# Designing a nanobody against a DUF2383 domain-containing protein

The target is a DUF2383 domain-containing protein from Rhodobacterales: MSQRLNNLNTIVAVLKSGAEFYRKASRATGKTELESLFIEHAELREKVAVELSELIDEAGHEPAEASTVEQGRAHLTRIGTIFNDRDDTLVSGLEEHEDRTLAAFREAIQHRDNERDKPMLESYMQMFQHSHDKMRALKQAA

The starting nanobody, numbered sequentially along its chain: QVQLVESGGGLVQAGGSLRLSCAASGSISSILRMGWYRQAPGKQRELVAAIYPFDTINYADSVKGRFTLSRDNAKNTVYLQMNSLKPEDTAVYYCNVFDRQSYWGQGTQVTVSS

Co-folded model of the target and the binder:
Amino acid sequence: MSQRLNNLNTIVAVLKSGAEFYRKASRATGKTELESLFIEHAELREKVAVELSELIDEAGHEPAEASTVEQGRAHLTRIGTIFNDRDDTLVSGLEEHEDRTLAAFREAIQHRDNERDKPMLESYMQMFQHSHDKMRALKQAA
Amino acid sequence: QVQLVESGGGLVQAGGSLRLSCAASGSISSILRMGWYRQAPGKQRELVAAIYPFDTINYADSVKGRFTLSRDNAKNTVYLQMNSLKPEDTAVYYCNVFDRQSYWGQGTQVTVSS
Repeated sequence: MSQRLNNLNTIVAVLKSGAEFYRKASRATGKTELESLFIEHAELREKVAVELSELIDEAGHEPAEASTVEQGRAHLTRIGTIFNDRDDTLVSGLEEHEDRTLAAFREAIQHRDNERDKPMLESYMQMFQHSHDKMRALKQAA
Repeated sequence: QVQLVESGGGLVQAGGSLRLSCAASGSISSILRMGWYRQAPGKQRELVAAIYPFDTINYADSVKGRFTLSRDNAKNTVYLQMNSLKPEDTAVYYCNVFDRQSYWGQGTQVTVSS
């Protein structure tokens, strides 16, 4: 599999794990406004992951599954809700996941082999930047 | 689900112009991508031009400077203005819309004679 497709698959894996994290968080939060926000963030990740998976599949390669490393981090965040404020813990863990999501996009955008993907990736990264900024604001208001 | 209505294909001399349009209707929630792909006989389908959020447009290298993609936000319609057409542009052009899944038009033939 080409480096171009490897870079796209890294994004797919991070997006799939992020969507799972947001959906679990939406069921865990005690606040209706956070539930709705987490679902919106999950849906955005799912949509972009589906599109990128189609590109990888059309190229004859297997789209990635959710990142196991990120699944582990999300599990530790959930354990942390037992010992700390639940919503603050969820928001902090989600915001940190979003930092790594943006990092995966930046890595692909900077890569020579992804030049043809750059307009698409920059557009999607801008959407995820807005997602990150919302979570950072929530984290800071706590 | 989403329905796509394509128009504007045909036969044109090299150096000429055509304008394709594609209107999306039906159960539209949030369109992530609209655009055009093309497939010539015996070749793989390839991206021609697509518009993404924030009015970001991606063009294939082979069409940059000759083709212009635009969108009417109120009508969920995308247009492809094709100028300086070459025989190499001969293909079936497919409208593509991504809204939770890909939707494809039936295709419209563009033939550029030398």

All structures and binding outcomes here are computed predictions, not measurements.

## Round 1

True or false: with L32->P, is the binder predicted to bind less well than the baseline, which is the starting design?

True, it is predicted to bind far less well. The binder's L32, in the CDR1 loop, rests against the target's K47, V48, Y124 and M127, and with proline no reliable binding pose emerges. Proline has less reach and constrains the backbone, and either could disrupt this largely hydrophobic contact. Leucine stays.

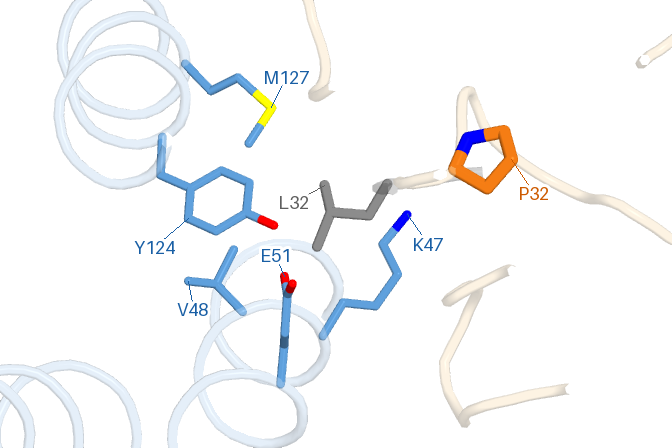
L32->P is overlaid on the baseline's pose, with the old side chain in gray, the new one in orange, and target residues K47, V48, E51, Y124 and M127 in blue. Here and below, any dashes link polar atoms that lie close in one sampled model; a bond that most other predictions lack is treated as absent in the text.

## Round 2

What impact does S30->T have on predicted binding strength?

It is essentially unaffected. Serine and threonine both carry a hydroxyl, and either one at this CDR1 position hydrogen-bonds to the target's K47. The binder also gains hydrogen bonds from S29 to the target's K47 and from the L32 backbone to the target's Y124, but these bring no clear benefit. The baseline keeps serine.

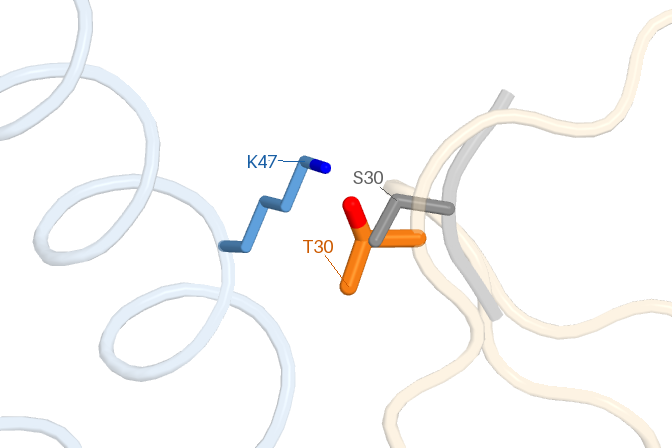
S30->T is shown with the target's K47.

## Round 3

What is the net effect on predicted binding when the baseline is altered by L32->N?

A large net loss, so the mutation is dropped. Leucine's contacts with the target's K47, V48, Y124 and M127 give way to a complex that cannot be modelled with confidence. Asparagine is close to leucine in size but polar, and its amide probably finds too few partners on this greasy patch to make up for shedding water.

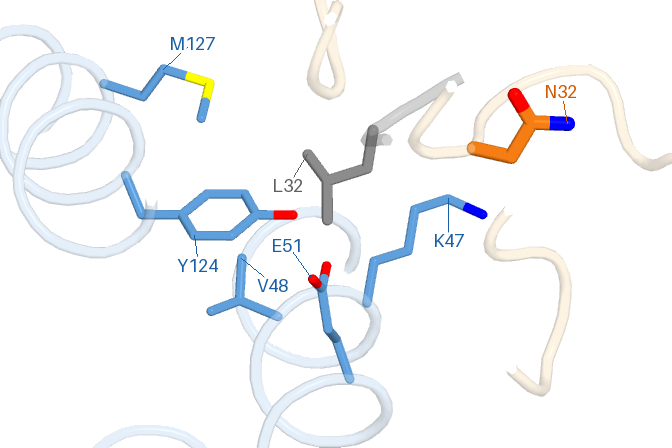
L32->N is shown with the target's K47, V48, E51, Y124 and M127.

## Round 4

In which direction does L32->W push predicted binding?

Steeply downward, and leucine is retained. Tryptophan is hydrophobic, yet it yields no dependable pose. Its broad double ring may be too large for the space leucine fills among the target's K47, V48, Y124 and M127.

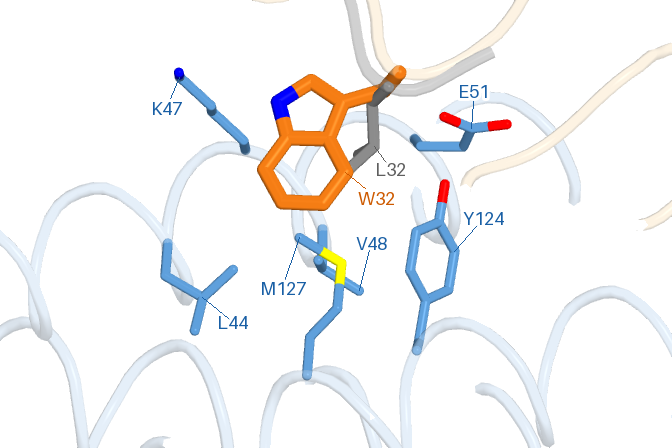
L32->W is shown with the target's L44, K47, V48, E51, Y124 and M127.

## Round 5

Does F54->L render the binder less effective in the prediction?

Yes, far less effective. The binder's F54, in CDR2, lies against the target's Q126 and M127, whereas the leucine variant has no trustworthy pose. Leucine preserves the nonpolar character, so the missing feature may be the flat aromatic face, which suits methionine and glutamine side chains. Phenylalanine stays.

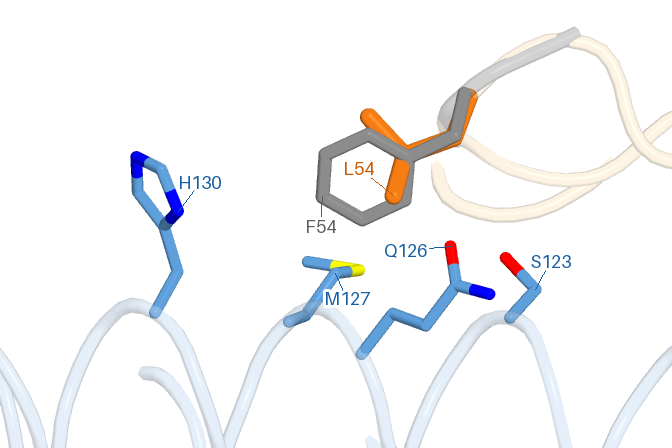
F54->L is shown with the target's S123, Q126, M127 and H130.

## Round 6

Is the P53->I variant predicted to enhance binding?

No, predicted binding falls sharply, and the mutation is discarded. The binder's P53 touches the target's M127, and its backbone hydrogen-bonds to the target's S123. With isoleucine, the binder cannot be placed with confidence. Proline's compact, rigid ring may hold CDR2 in a shape that allows both contacts.

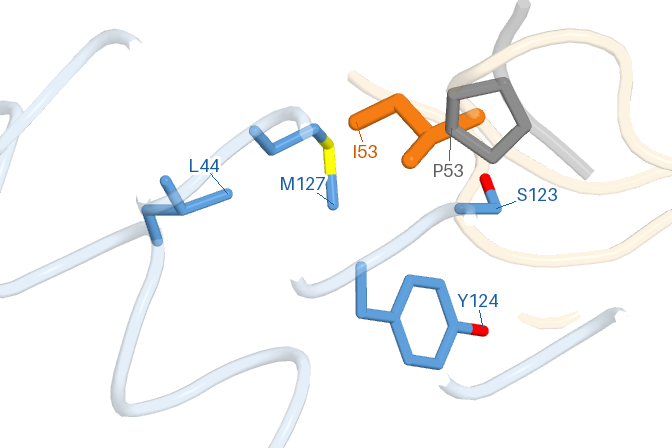
P53->I is overlaid on the baseline's pose, with the target's L44, S123, Y124 and M127.

## Round 7

True or false: with F54->Y, is the binder predicted to bind less well than the baseline?

False, it is predicted to bind about as well. Tyrosine meets the target's Q126 and M127 just as phenylalanine does, and its hydroxyl adds no new contact. This supports the idea that the shared ring is what matters. With nothing gained, the baseline keeps F54.

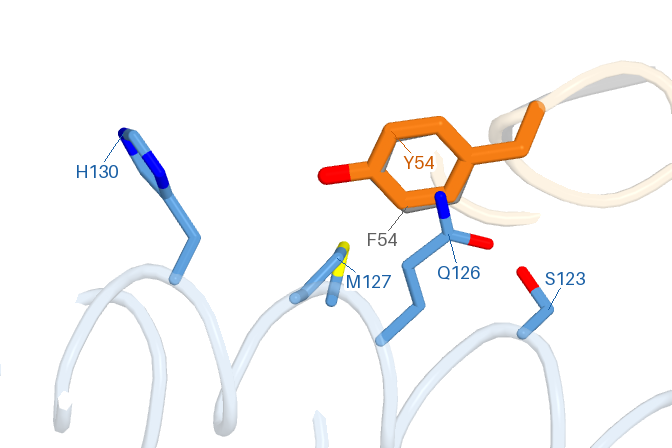
F54->Y is shown with the target's S123, Q126, M127 and H130.

## Round 8

What impact does F54->T have on predicted binding strength?

It decreases, so the baseline stands. Threonine still touches the target's Q126, and it now lies against and hydrogen-bonds to the target's S123. However, it loses the target's M127, and the binder's T56 no longer nestles against S123. The new polar contact apparently cannot replace the ring, though it may be why threonine fares less badly than leucine.

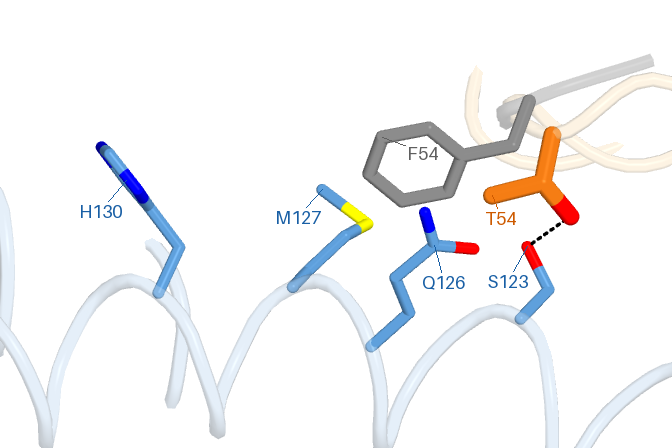
F54->T is shown with the target's S123, Q126, M127 and H130.

## Round 9

What is the net effect on predicted binding of giving the baseline F54->G?

A large net loss, and glycine is not kept. With no side chain, the position gives up the target's Q126 and M127 and makes no lasting contact in their place. The binder's T56 also loses its contact with the target's S123, suggesting that the ring helps seat the neighboring part of CDR2.

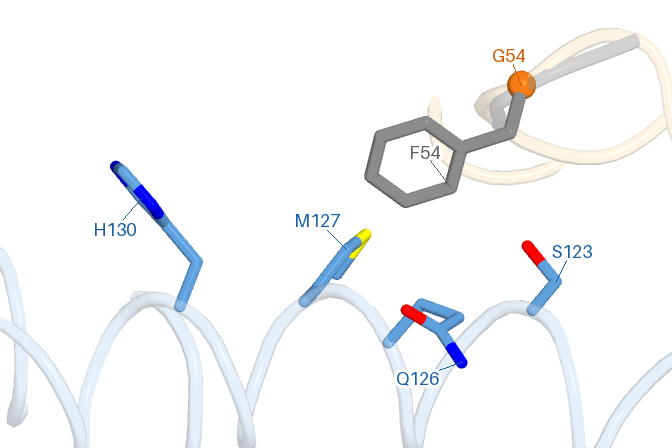
F54->G is shown with the target's S123, Q126, M127 and H130.

## Round 10

In which direction does L32->Y push predicted binding?

Far downward, leaving the baseline unchanged. Leucine's fit against the target's K47, V48, Y124 and M127 is replaced by no convincing pose. As with tryptophan, a rigid ring probably crowds the site, and tyrosine also brings a hydroxyl to a mostly nonpolar surface.

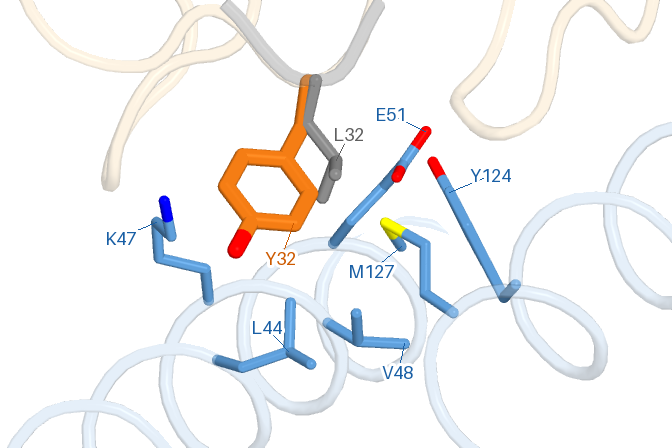
L32->Y is overlaid on the baseline's pose, with the target's L44, K47, V48, E51, Y124 and M127.

## Round 11

Does F54->W render the binder less effective in the prediction?

Yes, less effective, so F54 remains. The binder shifts its pose. Tryptophan leaves the target's Q126 and M127 for its E40, H41, L44, H130 and S131, forming a hydrogen bond to E40.

Other contacts rearrange too. The binder's R33 gains a hydrogen bond to the target's Y124 but no longer lies along its E51. The binder's Y52 trades the target's M120 for close contact and a hydrogen bond with S123, while the binder's P53 loses its backbone bond to that serine. The larger ring seems to find partners only at the expense of the original arrangement.

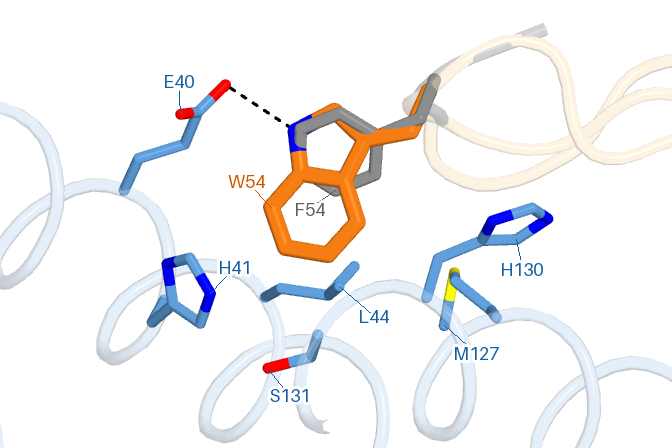
F54->W is shown with the old binder overlaid on the new pose, beside the target's E40, H41, L44, M127, H130 and S131.

## Round 12

Is the I57->L variant predicted to enhance binding?

Yes, predicted binding improves, and this becomes the baseline. Either side chain only grazes the target's P119, so the contacts do not explain the gain. The position sits in CDR2 between the binder's T56 and N58, which both touch the target. Moving the side chain's branch away from the backbone might help this stretch settle.

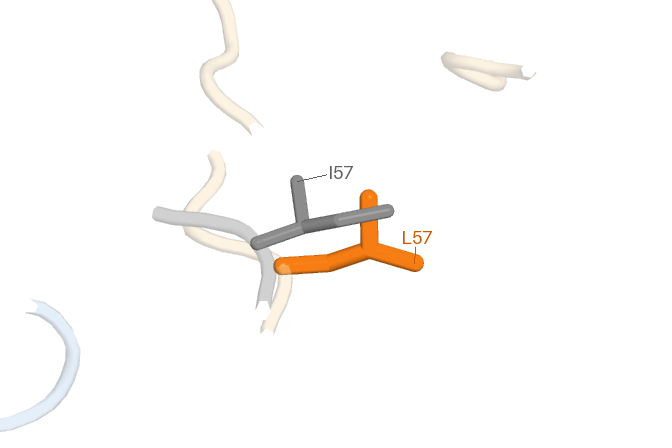
I57->L is shown with no target residue near enough to draw.

## Round 13

True or false: with P53->M, is the binder predicted to bind less well than the baseline?

True, far less well by the prediction, and proline stays. In this baseline, the binder's P53 lies against the target's Y124 and M127 and keeps its backbone hydrogen bond to the target's S123. Methionine, like isoleucine, gives no credible pose. Both are hydrophobic, which points to proline's compactness or rigidity as the important property.

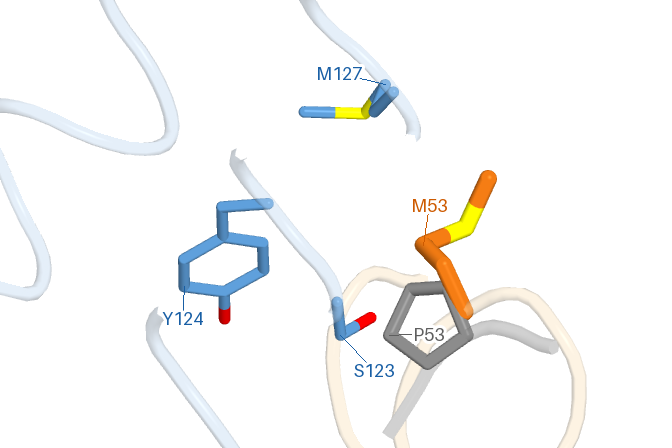
P53->M is shown with the target's S123, Y124 and M127.

## Round 14

What impact does D99->I have on predicted binding strength?

It increases, and the mutation joins I57->L in the baseline. The aspartate, in CDR3, has no persistent contact with the target, and isoleucine only brushes the target's K47. Elsewhere, the binder's F54 reaches the target's H130, and the binder's R100 regains a salt bridge to the target's E43 seen in the starting design. The binder's S30 loses its hydrogen bond to K47.

The benefit may be indirect. Removing a negative charge could reshape CDR3 or ease its approach to a target helix rich in glutamates.

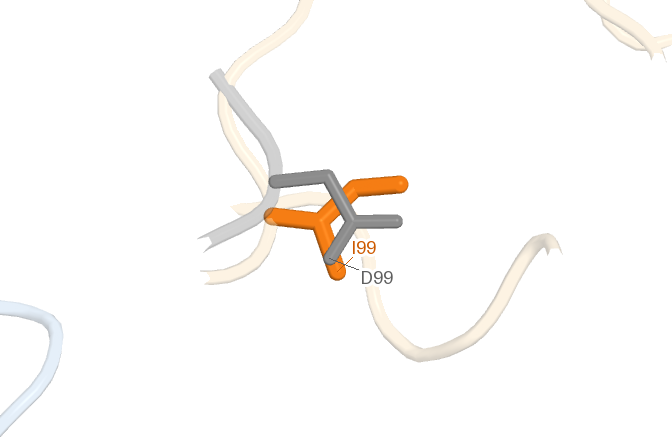
D99->I is shown with no target residue near enough to draw.

## Round 15

What is the net effect on predicted binding when the baseline is altered by I31->F?

A net gain, so it is carried forward. Neither residue at this CDR1 position keeps in contact with the target. The binder's P53 and F54 even lose their respective contacts with the target's Y124 and H130, so the contacts offer no explanation. Phenylalanine might support the loop that presents the neighboring L32.

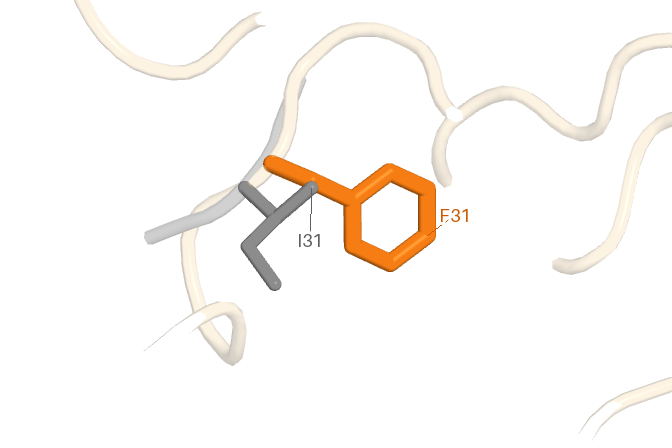
I31->F is shown with no target residue near enough to draw.

## Round 16

In which direction does L32->F push predicted binding?

Sharply downward, and leucine stays. Phenylalanine keeps leucine's contacts with the target's K47, V48, Y124 and M127, as well as the backbone hydrogen bond to Y124 present in this baseline. It also reaches the target's L44, and the binder's P53 touches Y124 again. These contacts do not account for the loss. Given the results with tryptophan and tyrosine, an aromatic ring may fit here only with strain.

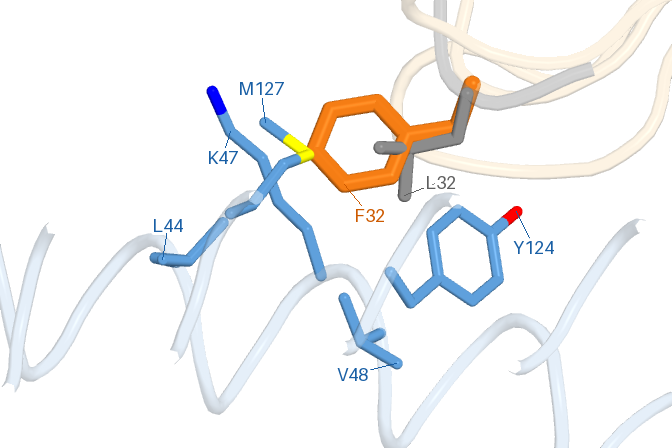
L32->F is shown with the target's L44, K47, V48, Y124 and M127.

## Round 17

Does L32->P render the current baseline less effective in the prediction?

Yes, far less effective, so it is set aside again. No reliable pose replaces leucine's contacts with the target's K47, V48, Y124 and M127 or its backbone bond to Y124. The mutations adopted since round 1 do not compensate, suggesting that the binder still depends on this leucine.

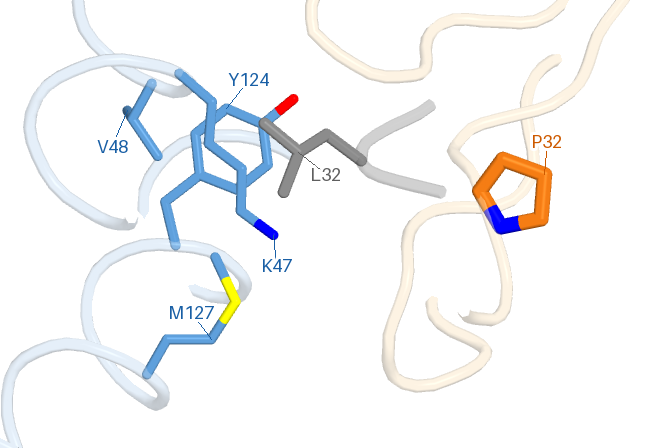
L32->P is overlaid on the baseline's pose, with the target's K47, V48, Y124 and M127.

## What does this target want from a binder?

The best design combines I31->F, I57->L and D99->I. It has a confidently modelled interface and is predicted to bind far better than the starting design.

Its sequence: QVQLVESGGGLVQAGGSLRLSCAASGSISSFLRMGWYRQAPGKQRELVAAIYPFDTLNYADSVKGRFTLSRDNAKNTVYLQMNSLKPEDTAVYYCNVFIRQSYWGQGTQVTVSS

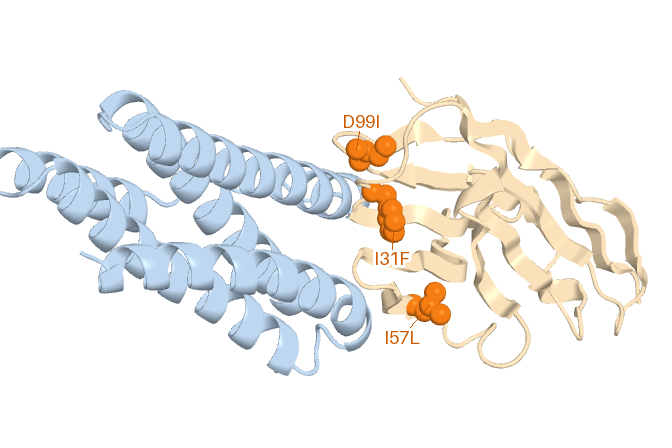
The whole final complex is shown with the target in pale blue, the binder in pale orange, and the side chains that differ from the start as orange spheres.

The predictions favor a binder that covers the nonpolar patch on the target's helices with closely fitted side chains. Binder position 32 needs a medium-sized aliphatic residue against the target's K47, V48, Y124 and M127, and only leucine serves among those tried. Position 53 favors proline, touching the target's M127 with a backbone bond to its S123. Position 54 favors phenylalanine or tyrosine against the target's Q126 and M127.

Other modelled contacts surround this core, though no round tests them directly. The binder's R33 forms a salt bridge with the target's E51, Y52 lies against the target's M120 and Y124, and F98 meets the target's V50 and E51. The binder's T56 and N58 rest on the target's P119, with T56 also touching its S123 and N58 bonding to the backbone of its R116. The binder's S102 hydrogen-bonds to the target's E54.

The predictions argue against aromatic rings, asparagine or proline at binder position 32, isoleucine or methionine at 53, and smaller residues or tryptophan at 54. Extra contacts alone are no guarantee of improvement. What the predictions favor is keeping the core and refining its neighbors, with hydrophobic residues such as the binder's F31, L57 and I99 that have little or no contact with the target.